# Strand, Helix and Tail: Fitting a Small Binder to RidA

The binder covers a surface made of one exposed strand, a neighboring helix, and the loose ends of the chain. The strand offers its backbone for pairing as well as greasy side chains, the helix adds a mixed patch with a histidine, and the ends bring charge. The target is the enamine deaminase RidA from Actinomycetes, a member of a family that clears reactive enamine and imine intermediates.

Target sequence: MTRKIVLGGILEQFERAFANVHATLEHAGGKPTDLVDVTSYLTDIDDYQRNGKAIGQKWREMAGTEYPAMAGIGVTQLWQPEALIEIQGVAYLGDE

Starting binder: MDKEIVEKLKELIKRVQALPNAEFLREMRKFAREYGLNLMLIINPKKGMIIVLFDPKDGDLVFVIRYKDGSIKLIEYDKDFNKLSEEYFPA

Predicted starting complex, target first:
């Protein structure tokens, strides 16, 4: 099987990466507000920031406005050479 | 995720399963770093913890479900969450 990622810009890659986080969380029985920490690793922080309005809109659409602890970290390269962003998360499922 | 990486993960689990949660998580983070996998941590205070290792190369992922009694279930999924395999490591 080909391991190639179809290239997209930062907005498309953000949406895919964040959707994957939420699909994973949902499969484990969680909901978006269970995210307590999100770290984004970015190969081009300036590009991310230029798209900040659109990214913020996608974030609100997918997860609402209860924001987790957040960091955006610039890196030289991600494991996939075409990747612009990778998102790691920590979730805490409540006591209910 | 390459079959070889999943087999290495199983070997690691057997070596570190008895460690406390913090040390077990540290070993999983080291593994993820070594093989270029993303790690997500999901804490369920009633049931245990789930470490999800995501392979950005193919979208496949592995759930490492560590129960409170120390037993572990490892479930491999494809990018669409179809179960590919499952293995149980008793406490």
């Amino acid at each position: 099987m080909t391991r190639k990622i179809v290239l997209g810009g930062i907005l498309e890659q953000f949406e895919r990466a964040f959707a994957n986080v939420h699909a994973t969380l949902e499969h484990a029985g969680g909901k978006p507000t269970d995210l307590v920490d999100v770290t984004s690793y970015l190969t081009d922080i300036d590009d991310y920031q230029r798209n900040g309005k659109a990214i913020g809109q996608k974030w609100r659409e997918m997860a609402g406005t209860e924001y987790p602890a957040m960091a955006g970290i610039g890196v030289t390269q991600l494991w996939q050479p075409e990747a612009l962003i990778e998102i790691q998360g920590v979730a805490y499922l409540g006591d209910e | 995720m390459d079959k070889e990486i999943v087999e290495k993960l199983k070997e690691l689990i057997k070596r570190v399963q008895a460690l406390p949660n913090a040390e077990f998580l540290r070993e999983m983070r080291k593994f993820a770093r070594e093989y270029g996998l993303n790690l997500m941590l999901i804490i369920n205070p009633k049931k245990g913890m789930i470490i999800v290792l995501f392979d950005p190369k193919d979208g496949d992922l592995v759930f490492v479900i560590r129960y409170k009694d120390g037993s572990i279930k490892l479930i491999e999924y494809d990018k669409d969450f179809n179960k590919l395999s499952e293995e149980y490591f008793p406490a």

Every verdict on binding below rests on scoring a predicted interface, and the structures were predicted too; nothing was measured.

In the starting model, the binder's first strand (Asn38 to Pro45) ran beside the target's strand from Glu86 to Leu93. The binder's Phe63, Tyr77 and Phe81 met the target's helix around Thr24 and His27, and its Asp58 formed a salt bridge with the target's Arg3. Each new design changed two residues of the best design so far, and its mutations were kept only if predicted binding improved.

## The first strand and the helix face

The first design combined Leu41 to Phe with Phe63 to Val. For this variant, the predicted strength of binding shrank sharply, so the starting binder remained the best design so far. Leu41 had paired its backbone with the target's Gly89 and Ala91 and rested against Val90, and Phe41 did the same. Position 63 changed more: Phe63 had covered the target's Thr24, His27 and Ala28, while Val63 held no lasting contact. Valine was probably too small to replace the ring, though the two mutations were not separated.

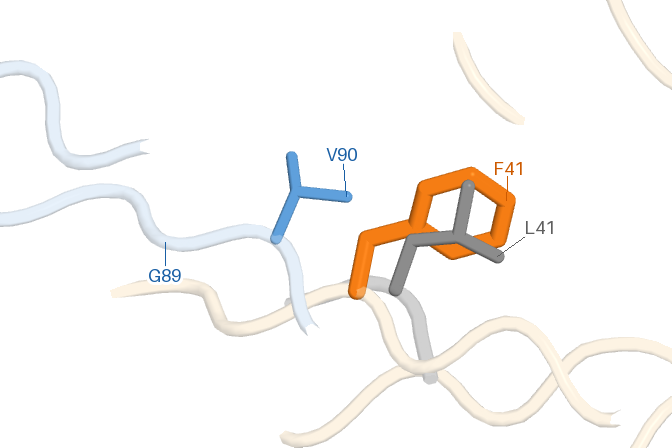
Leu41 to Phe in the binder, with the old side chain in gray, the new one in orange, and the target's Gly89 and Val90 in blue. In every panel, a dashed line is a polar contact in that particular model; the text follows the consensus of the predictions, so the two can differ.

The next design carried Met40 to Gly and Pro45 to Val. Adding this pair to the binder was predicted to make binding far weaker, and neither mutation was kept. Met40 had lain against the target's Val21, Thr24 and Leu25; Gly40 only grazed Gly89. Val45 kept the contact with the target's Tyr92, reached Gly94 and Asp95, and gained backbone pairing with Leu93. Those gains evidently did not rescue the design. Glycine's flexibility may have loosened the strand, but the pair leaves that unproven.

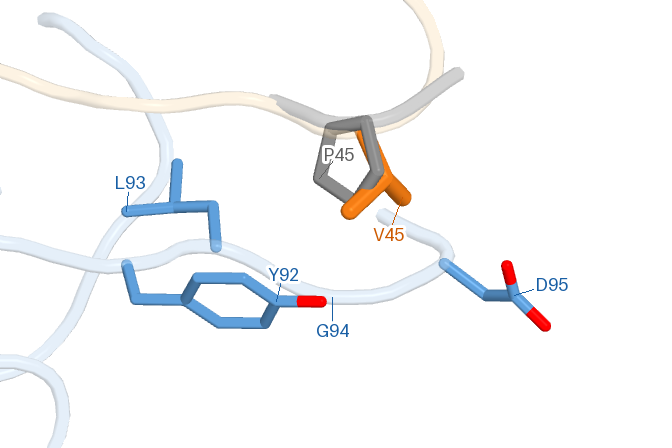
Pro45 to Val in the binder, beside the target's Tyr92, Leu93, Gly94 and Asp95.

Val52 to Ala and Leu61 to Phe came next, both facing the target's Thr24. In the presence of these mutations, predicted binding to the target appeared unaffected, and the starting binder stayed in place. Val52 had rested against Thr24, which Ala52 only brushed. Leu61 had made slight contact there, and Phe61 made none that lasted. Met40 also lost its contact with Thr24. The contacts do not explain why these losses cost so little.

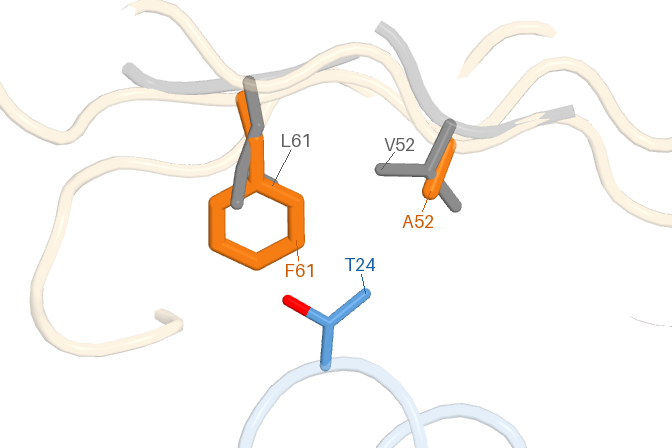
Val52 to Ala and Leu61 to Phe in the binder, near the target's Thr24.

Another design paired Leu41 to Gly with Phe63 to Met. In silico, this variant's affinity declined greatly relative to the best design so far, which was still the starting binder. Gly41 kept its backbone bonds to the target's Gly89 and Ala91 but gave up Leu41's contact with Val90. Met63 merely grazed His27, where Phe63 had covered Thr24, His27 and Ala28. New bonds from the binder's Asn38 and Leu39 to the target's Ile87 did not make up for this. The likely cost was lost nonpolar contact, at one position or both.

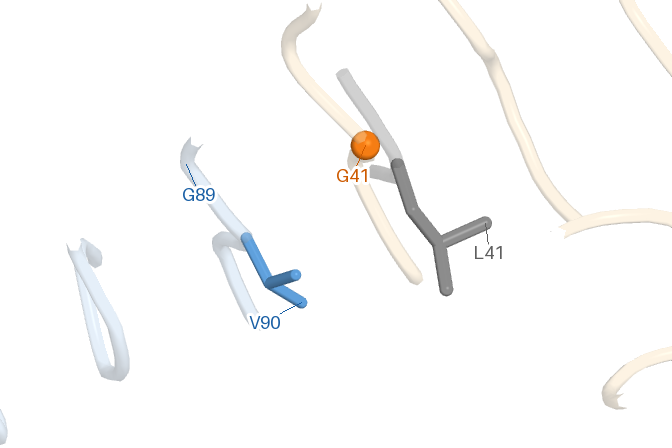
Leu41 to Gly in the binder, by the target's Gly89 and Val90.

## The start of the strand and its far half

Asn38 to Asp was then tried with Asp58 to Thr. For this variant, the predicted strength of binding shrank, and both mutations were dropped. Asn38 had lain against the target's Glu86; Asp38 put a second negative charge beside it. At the other site, Asp58 had held the target's Arg3 in a salt bridge, and Thr58, having no charge, only skimmed Arg3 and Ile5. Both changes made the charges match less well, a plausible reason for the decline, though their shares are unknown.

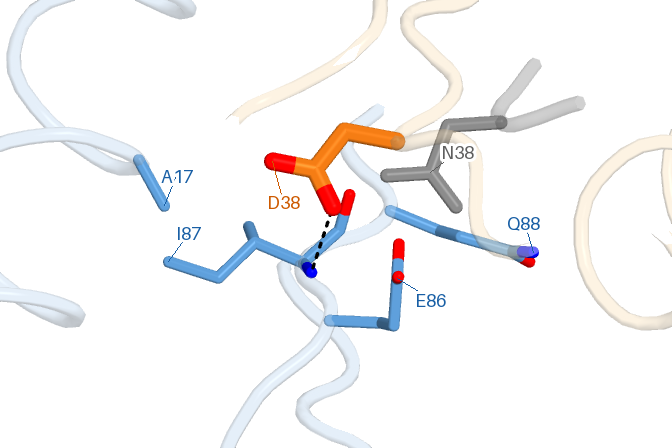
Asn38 to Asp in the binder, near the target's Ala17, Glu86, Ile87 and Gln88.

The following design held Tyr35 to Ser and Asn44 to Glu. Adding these mutations to the binder was predicted to make binding tighter, so both were carried forward in a new best design. Neither Tyr35 nor Ser35 held a lasting contact with the target. Asn44 had rested against the target's Leu93, whereas Glu44 paired its backbone with Ala91 and Leu93 and lay against Tyr92. Pairing changed elsewhere too: Met40 now bonded to Gly89 through its backbone, and Leu41 no longer did. The extra pairing at position 44 may have helped, but Ser35 cannot be ruled out as a contributor.

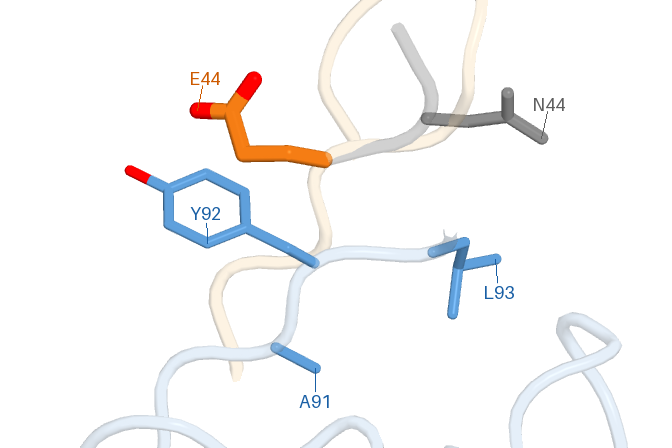
Asn44 to Glu in the binder, facing the target's Ala91, Tyr92 and Leu93.

On this new background came Glu34 to Met and Asn38 to Asp. In the presence of these mutations, predicted binding to the target appeared diminished, and the best design so far was unchanged. Position 34 only skimmed the target's Trp79, with either residue. Asp38 still lay against the target's Glu86, as Asn38 had, but now with a matching negative charge. Repulsion between the two acids is the likeliest reason, and it fits the earlier result with aspartate here.

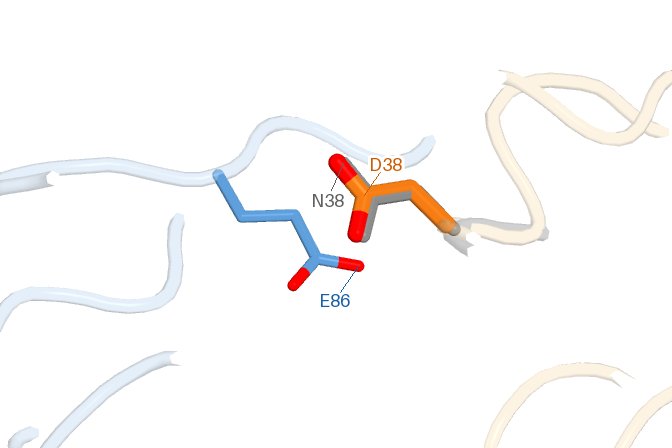
Asn38 to Asp in the binder, next to the target's Glu86.

## The patch around His27

Leu61 to Tyr and Phe81 to Glu were tested together. In silico, this variant's affinity declined relative to the best design so far, and neither mutation was kept. Leu61 had rested against the target's Thr24; Tyr61 touched Thr24 and His27 and formed a hydrogen bond with His27. Phe81 had covered Ala23, Thr24 and His27, but Glu81 kept only His27. The binder's Tyr77 also lost its hydrogen bond to His27. Replacing a greasy ring with a charged side chain probably cost more than Tyr61 returned.

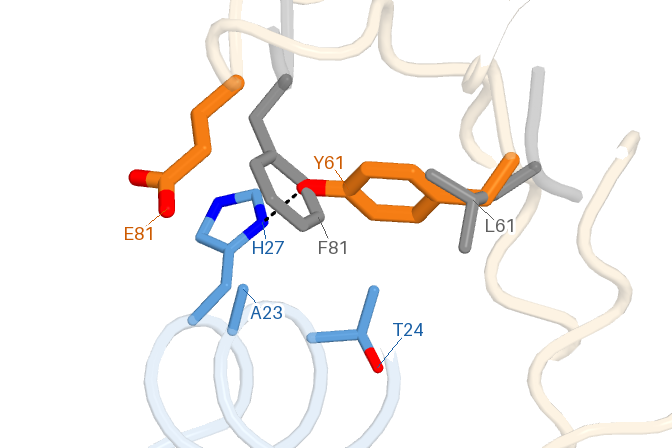
Phe81 to Glu and Leu61 to Tyr in the binder, around the target's Ala23, Thr24 and His27.

The same patch was altered again with Phe63 to Gln and Tyr77 to Leu. For this variant, the predicted strength of binding shrank sharply, and the best design so far stood. Phe63 had lain against the target's Thr24 and His27, and Gln63 only brushed His27. Tyr77 had both touched His27 and hydrogen bonded to it, while Leu77 made only glancing contact. Two aromatic rings were lost from one patch, which likely explains the size of the drop, though not how it divides between them.

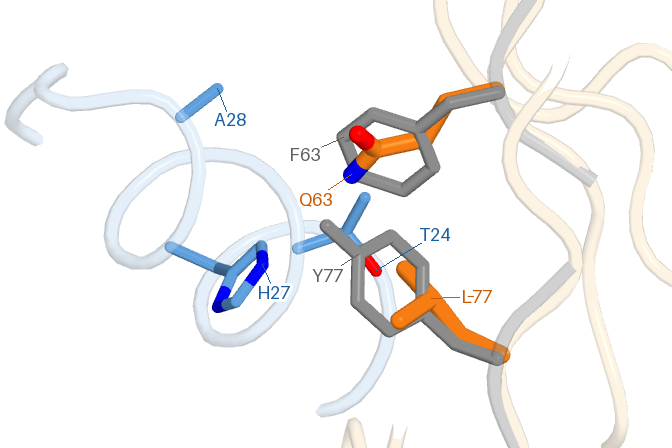
Phe63 to Gln and Tyr77 to Leu in the binder, near the target's Thr24, His27 and Ala28.

Pro56 to Gln was joined with Phe63 to Leu. Adding them to the binder was predicted to make binding far weaker, and both were set aside. Pro56 had rested against the target's Gln80 and bonded to it through its backbone; the side chain of Gln56 instead bonded to the backbone of Gln13. Leu63 held no lasting contact. The whole binder also settled differently on the target, so single contacts are hard to weigh. Still, leucine is greasy but has no ring, which suggests that position 63 needed more than a nonpolar side chain.

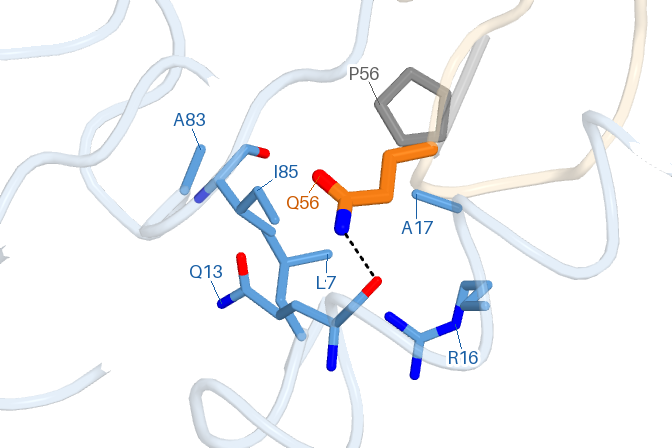
Pro56 to Gln, with the old binder laid onto the new pose, near the target's Leu7, Gln13, Arg16, Ala17, Ala83 and Ile85.

## Along the strand to the target's tail

Glu44 to Trp was combined with Lys57 to Tyr. In the presence of these mutations, predicted binding to the target appeared diminished, and Glu44 and Lys57 were retained. Glu44 had paired its backbone with the target's Ala91 and Leu93 and touched Tyr92; Trp44 merely rested against Leu93. Tyr57 gained a firmer contact with Gln80 than Lys57 had. The binder's placement moved as well, with backbone pairing to Gly89 passing from Met40 to Leu41. Losing the pairing at position 44 may account for the decline.

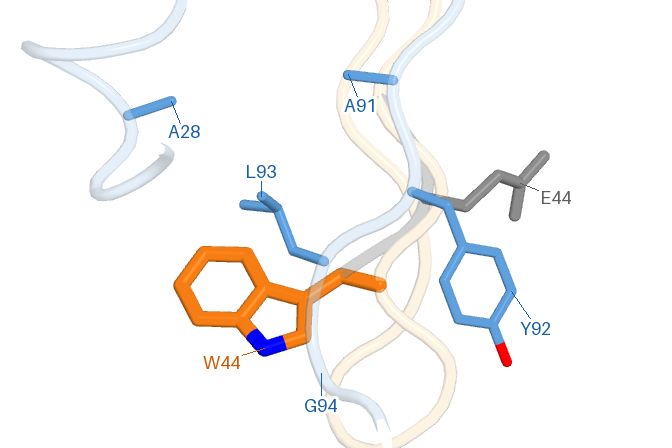
Glu44 to Trp in the binder, by the target's Ala28, Ala91, Tyr92, Leu93 and Gly94.

A further design brought Met40 to Pro and Glu44 to Tyr. In silico, this variant's affinity was on par with the best design so far, which was left as it was. Pro40 kept the backbone bond to the target's Gly89 but lost Met40's contacts with Asn20, Val21 and Thr24. Tyr44 kept Glu44's pairing with Ala91 and Leu93 and its contact with Tyr92, and added Val90. That extra aromatic contact may have offset the loss at position 40.

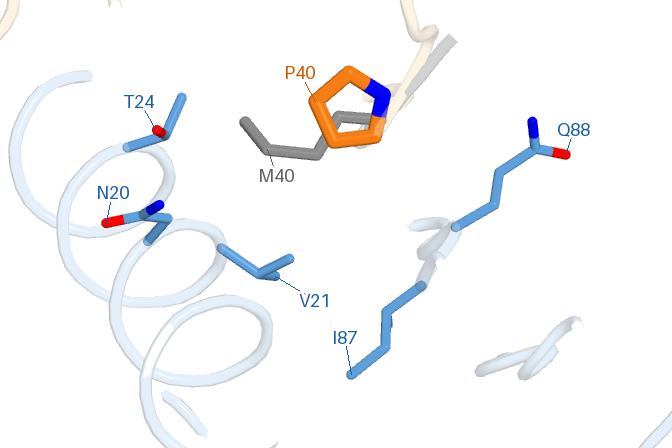
Met40 to Pro in the binder, near the target's Asn20, Val21, Thr24, Ile87 and Gln88.

Pro45 to Arg and Lys79 to Glu followed. For this variant, the predicted strength of binding grew, and both mutations joined the new best design. Pro45 had only skimmed the target's Leu93, whereas Arg45 lay against Leu93 and Glu96. Lys79 had made no lasting contact. Glu79 touched Thr2 and hydrogen bonded to it, and it also bonded to Arg3, through both its own backbone and its side chain, the latter reaching Arg3's backbone. Placing a positive residue by Glu96 and a negative one by Arg3 suits the target's charges, but the two gains were not separated.

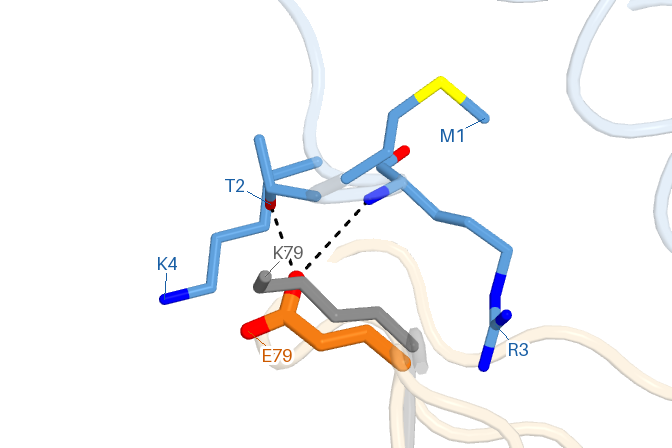
Lys79 to Glu in the binder, by the target's Met1, Thr2, Arg3 and Lys4.

Next to be paired were Ile43 to Phe and Arg45 to Lys. Adding them to the binder was predicted to make binding far weaker, so Ile43 and Arg45 stayed. Ile43 had rested against the target's Leu25 and Leu93; Phe43 kept both and added Ala28. Lys45 held on to Leu93 but lost Glu96, despite having the same charge as arginine. These contacts do not account for so large a drop, though the bulkier ring may have fitted poorly.

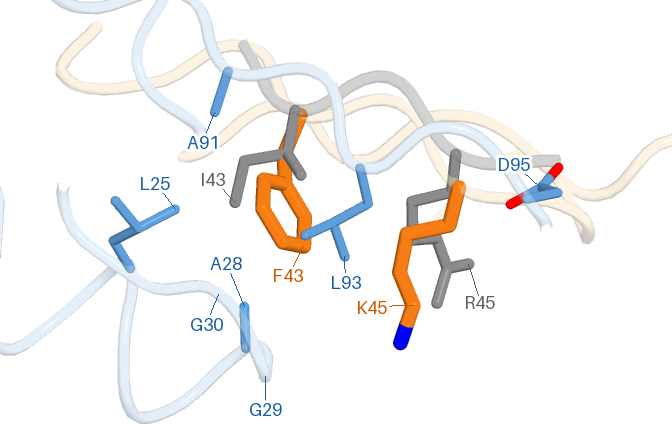
Ile43 to Phe and Arg45 to Lys in the binder, around the target's Leu25, Ala28, Gly29, Gly30, Ala91, Leu93 and Asp95.

Leu41 to Phe returned, now with Glu44 to Gln. In the presence of these mutations, predicted binding to the target appeared diminished, and neither was adopted. Phe41 kept Leu41's contacts with the target's Val21, Thr24, Leu25 and Gly89 and added Leu35, Val90 and Ala91. Gln44 matched Glu44's contacts. Meanwhile, the binder's Met40 lost Val21 and its Ile43 lost Leu25. The larger ring may have crowded out its neighbors.

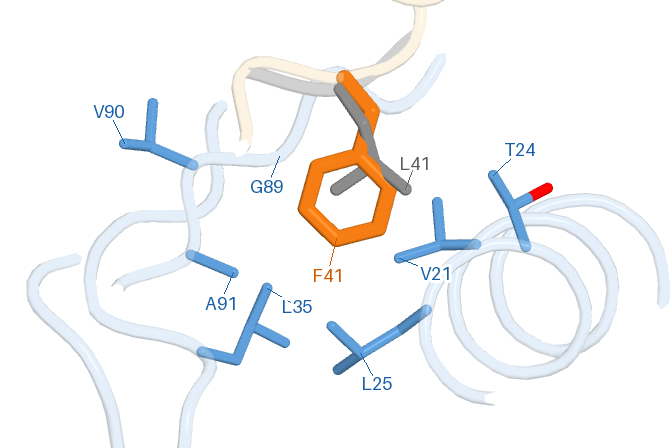
Leu41 to Phe in the binder, among the target's Val21, Thr24, Leu25, Leu35, Gly89, Val90 and Ala91.

## The turn after the strand, and the strand's core

Lys46 to Leu was tried with Lys47 to Asp. In silico, this variant's affinity was on par with the best design so far, and the two lysines remained. Both residues at position 46 only grazed the target's tail. Lys47 had lain against Glu96, and Asp47 made no lasting contact. The side chain of the binder's Asn38 gained hydrogen bonds to Gln88 and to the backbone of Ile87, which may have balanced the loss.

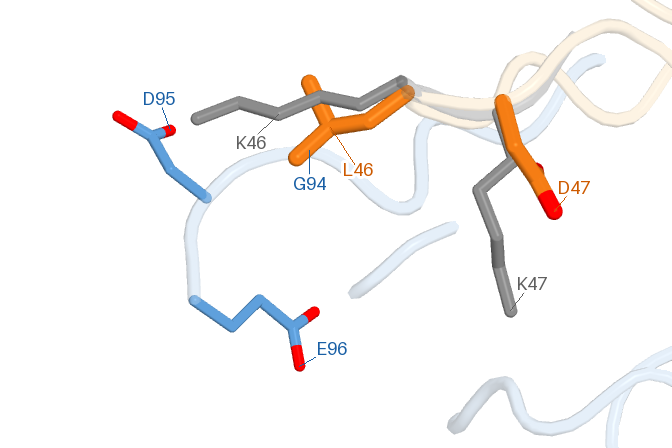
Lys46 to Leu and Lys47 to Asp in the binder, near the target's Gly94, Asp95 and Glu96.

Asn38 to Tyr was combined with Leu41 to Trp. For this variant, the predicted strength of binding shrank sharply, and neither mutation was kept. Asn38 had rested against the target's Glu86, and Leu41 against Val21, Thr24, Leu25 and Gly89. The model did not place the new design reliably, so its contacts cannot be read. Both new side chains were much larger, and they may simply not have fitted.

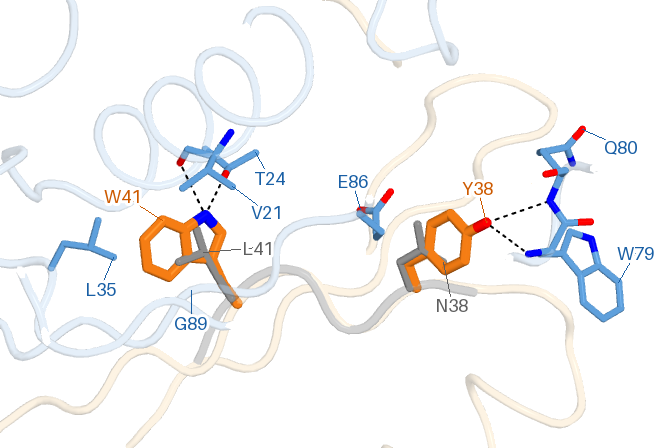
Leu41 to Trp and Asn38 to Tyr in the binder, near the target's Val21, Thr24, Leu35, Trp79, Gln80, Glu86 and Gly89.

The best design overall was therefore the starting binder with Tyr35 to Ser, Asn44 to Glu, Pro45 to Arg and Lys79 to Glu. Its predicted binding was far stronger than the starting binder's.

Final binder: MDKEIVEKLKELIKRVQALPNAEFLREMRKFARESGLNLMLIIERKKGMIIVLFDPKDGDLVFVIRYKDGSIKLIEYDEDFNKLSEEYFPA

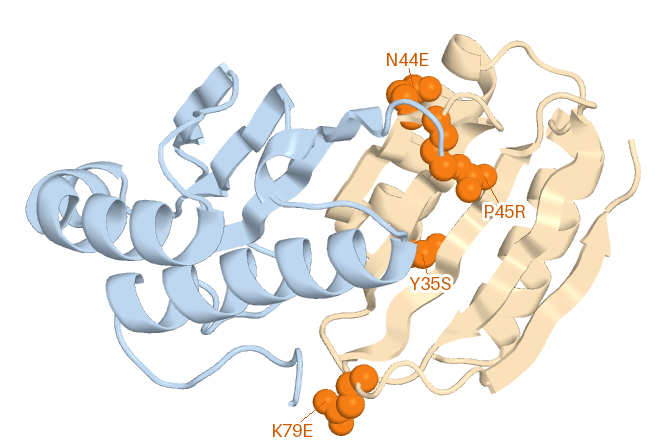
The whole final complex, with the target in pale blue, the binder in pale orange, and the side chains that differ from the start as orange spheres.

## What this target wants from a binder

The predictions favored a strand laid along the target's Glu86 to Leu93, with side chains sized to fit. Leucine at position 41 outdid phenylalanine, glycine and tryptophan, always in paired changes. Isoleucine at 43 was preferred to phenylalanine in the one pair that tested it. At 38, neutral asparagine was the safer choice: aspartate, beside the target's Glu86, did worse with two different partners. At 44, the better designs kept backbone pairing with Ala91 and Leu93, and glutamate or tyrosine could sit there.

Against the helix, the clearest preference was phenylalanine at 63, near Thr24 and His27. Valine, methionine, glutamine and leucine each came with a large predicted loss, though never alone. Tyr77 and Phe81 probably supported the same patch, on thinner evidence.

At the chain ends, the predictions favored charges opposite to the target's: arginine at 45 near Glu96, and glutamate at 79 near Arg3. These arrived together, so their separate worth is unknown. Positions 46, 47, 52 and 61 looked more forgiving in some pairs, and position 40 gave mixed results. What the predictions advised avoiding was an acid beside Glu86, oversized rings in the strand's core, and the loss of the aromatic ring facing His27.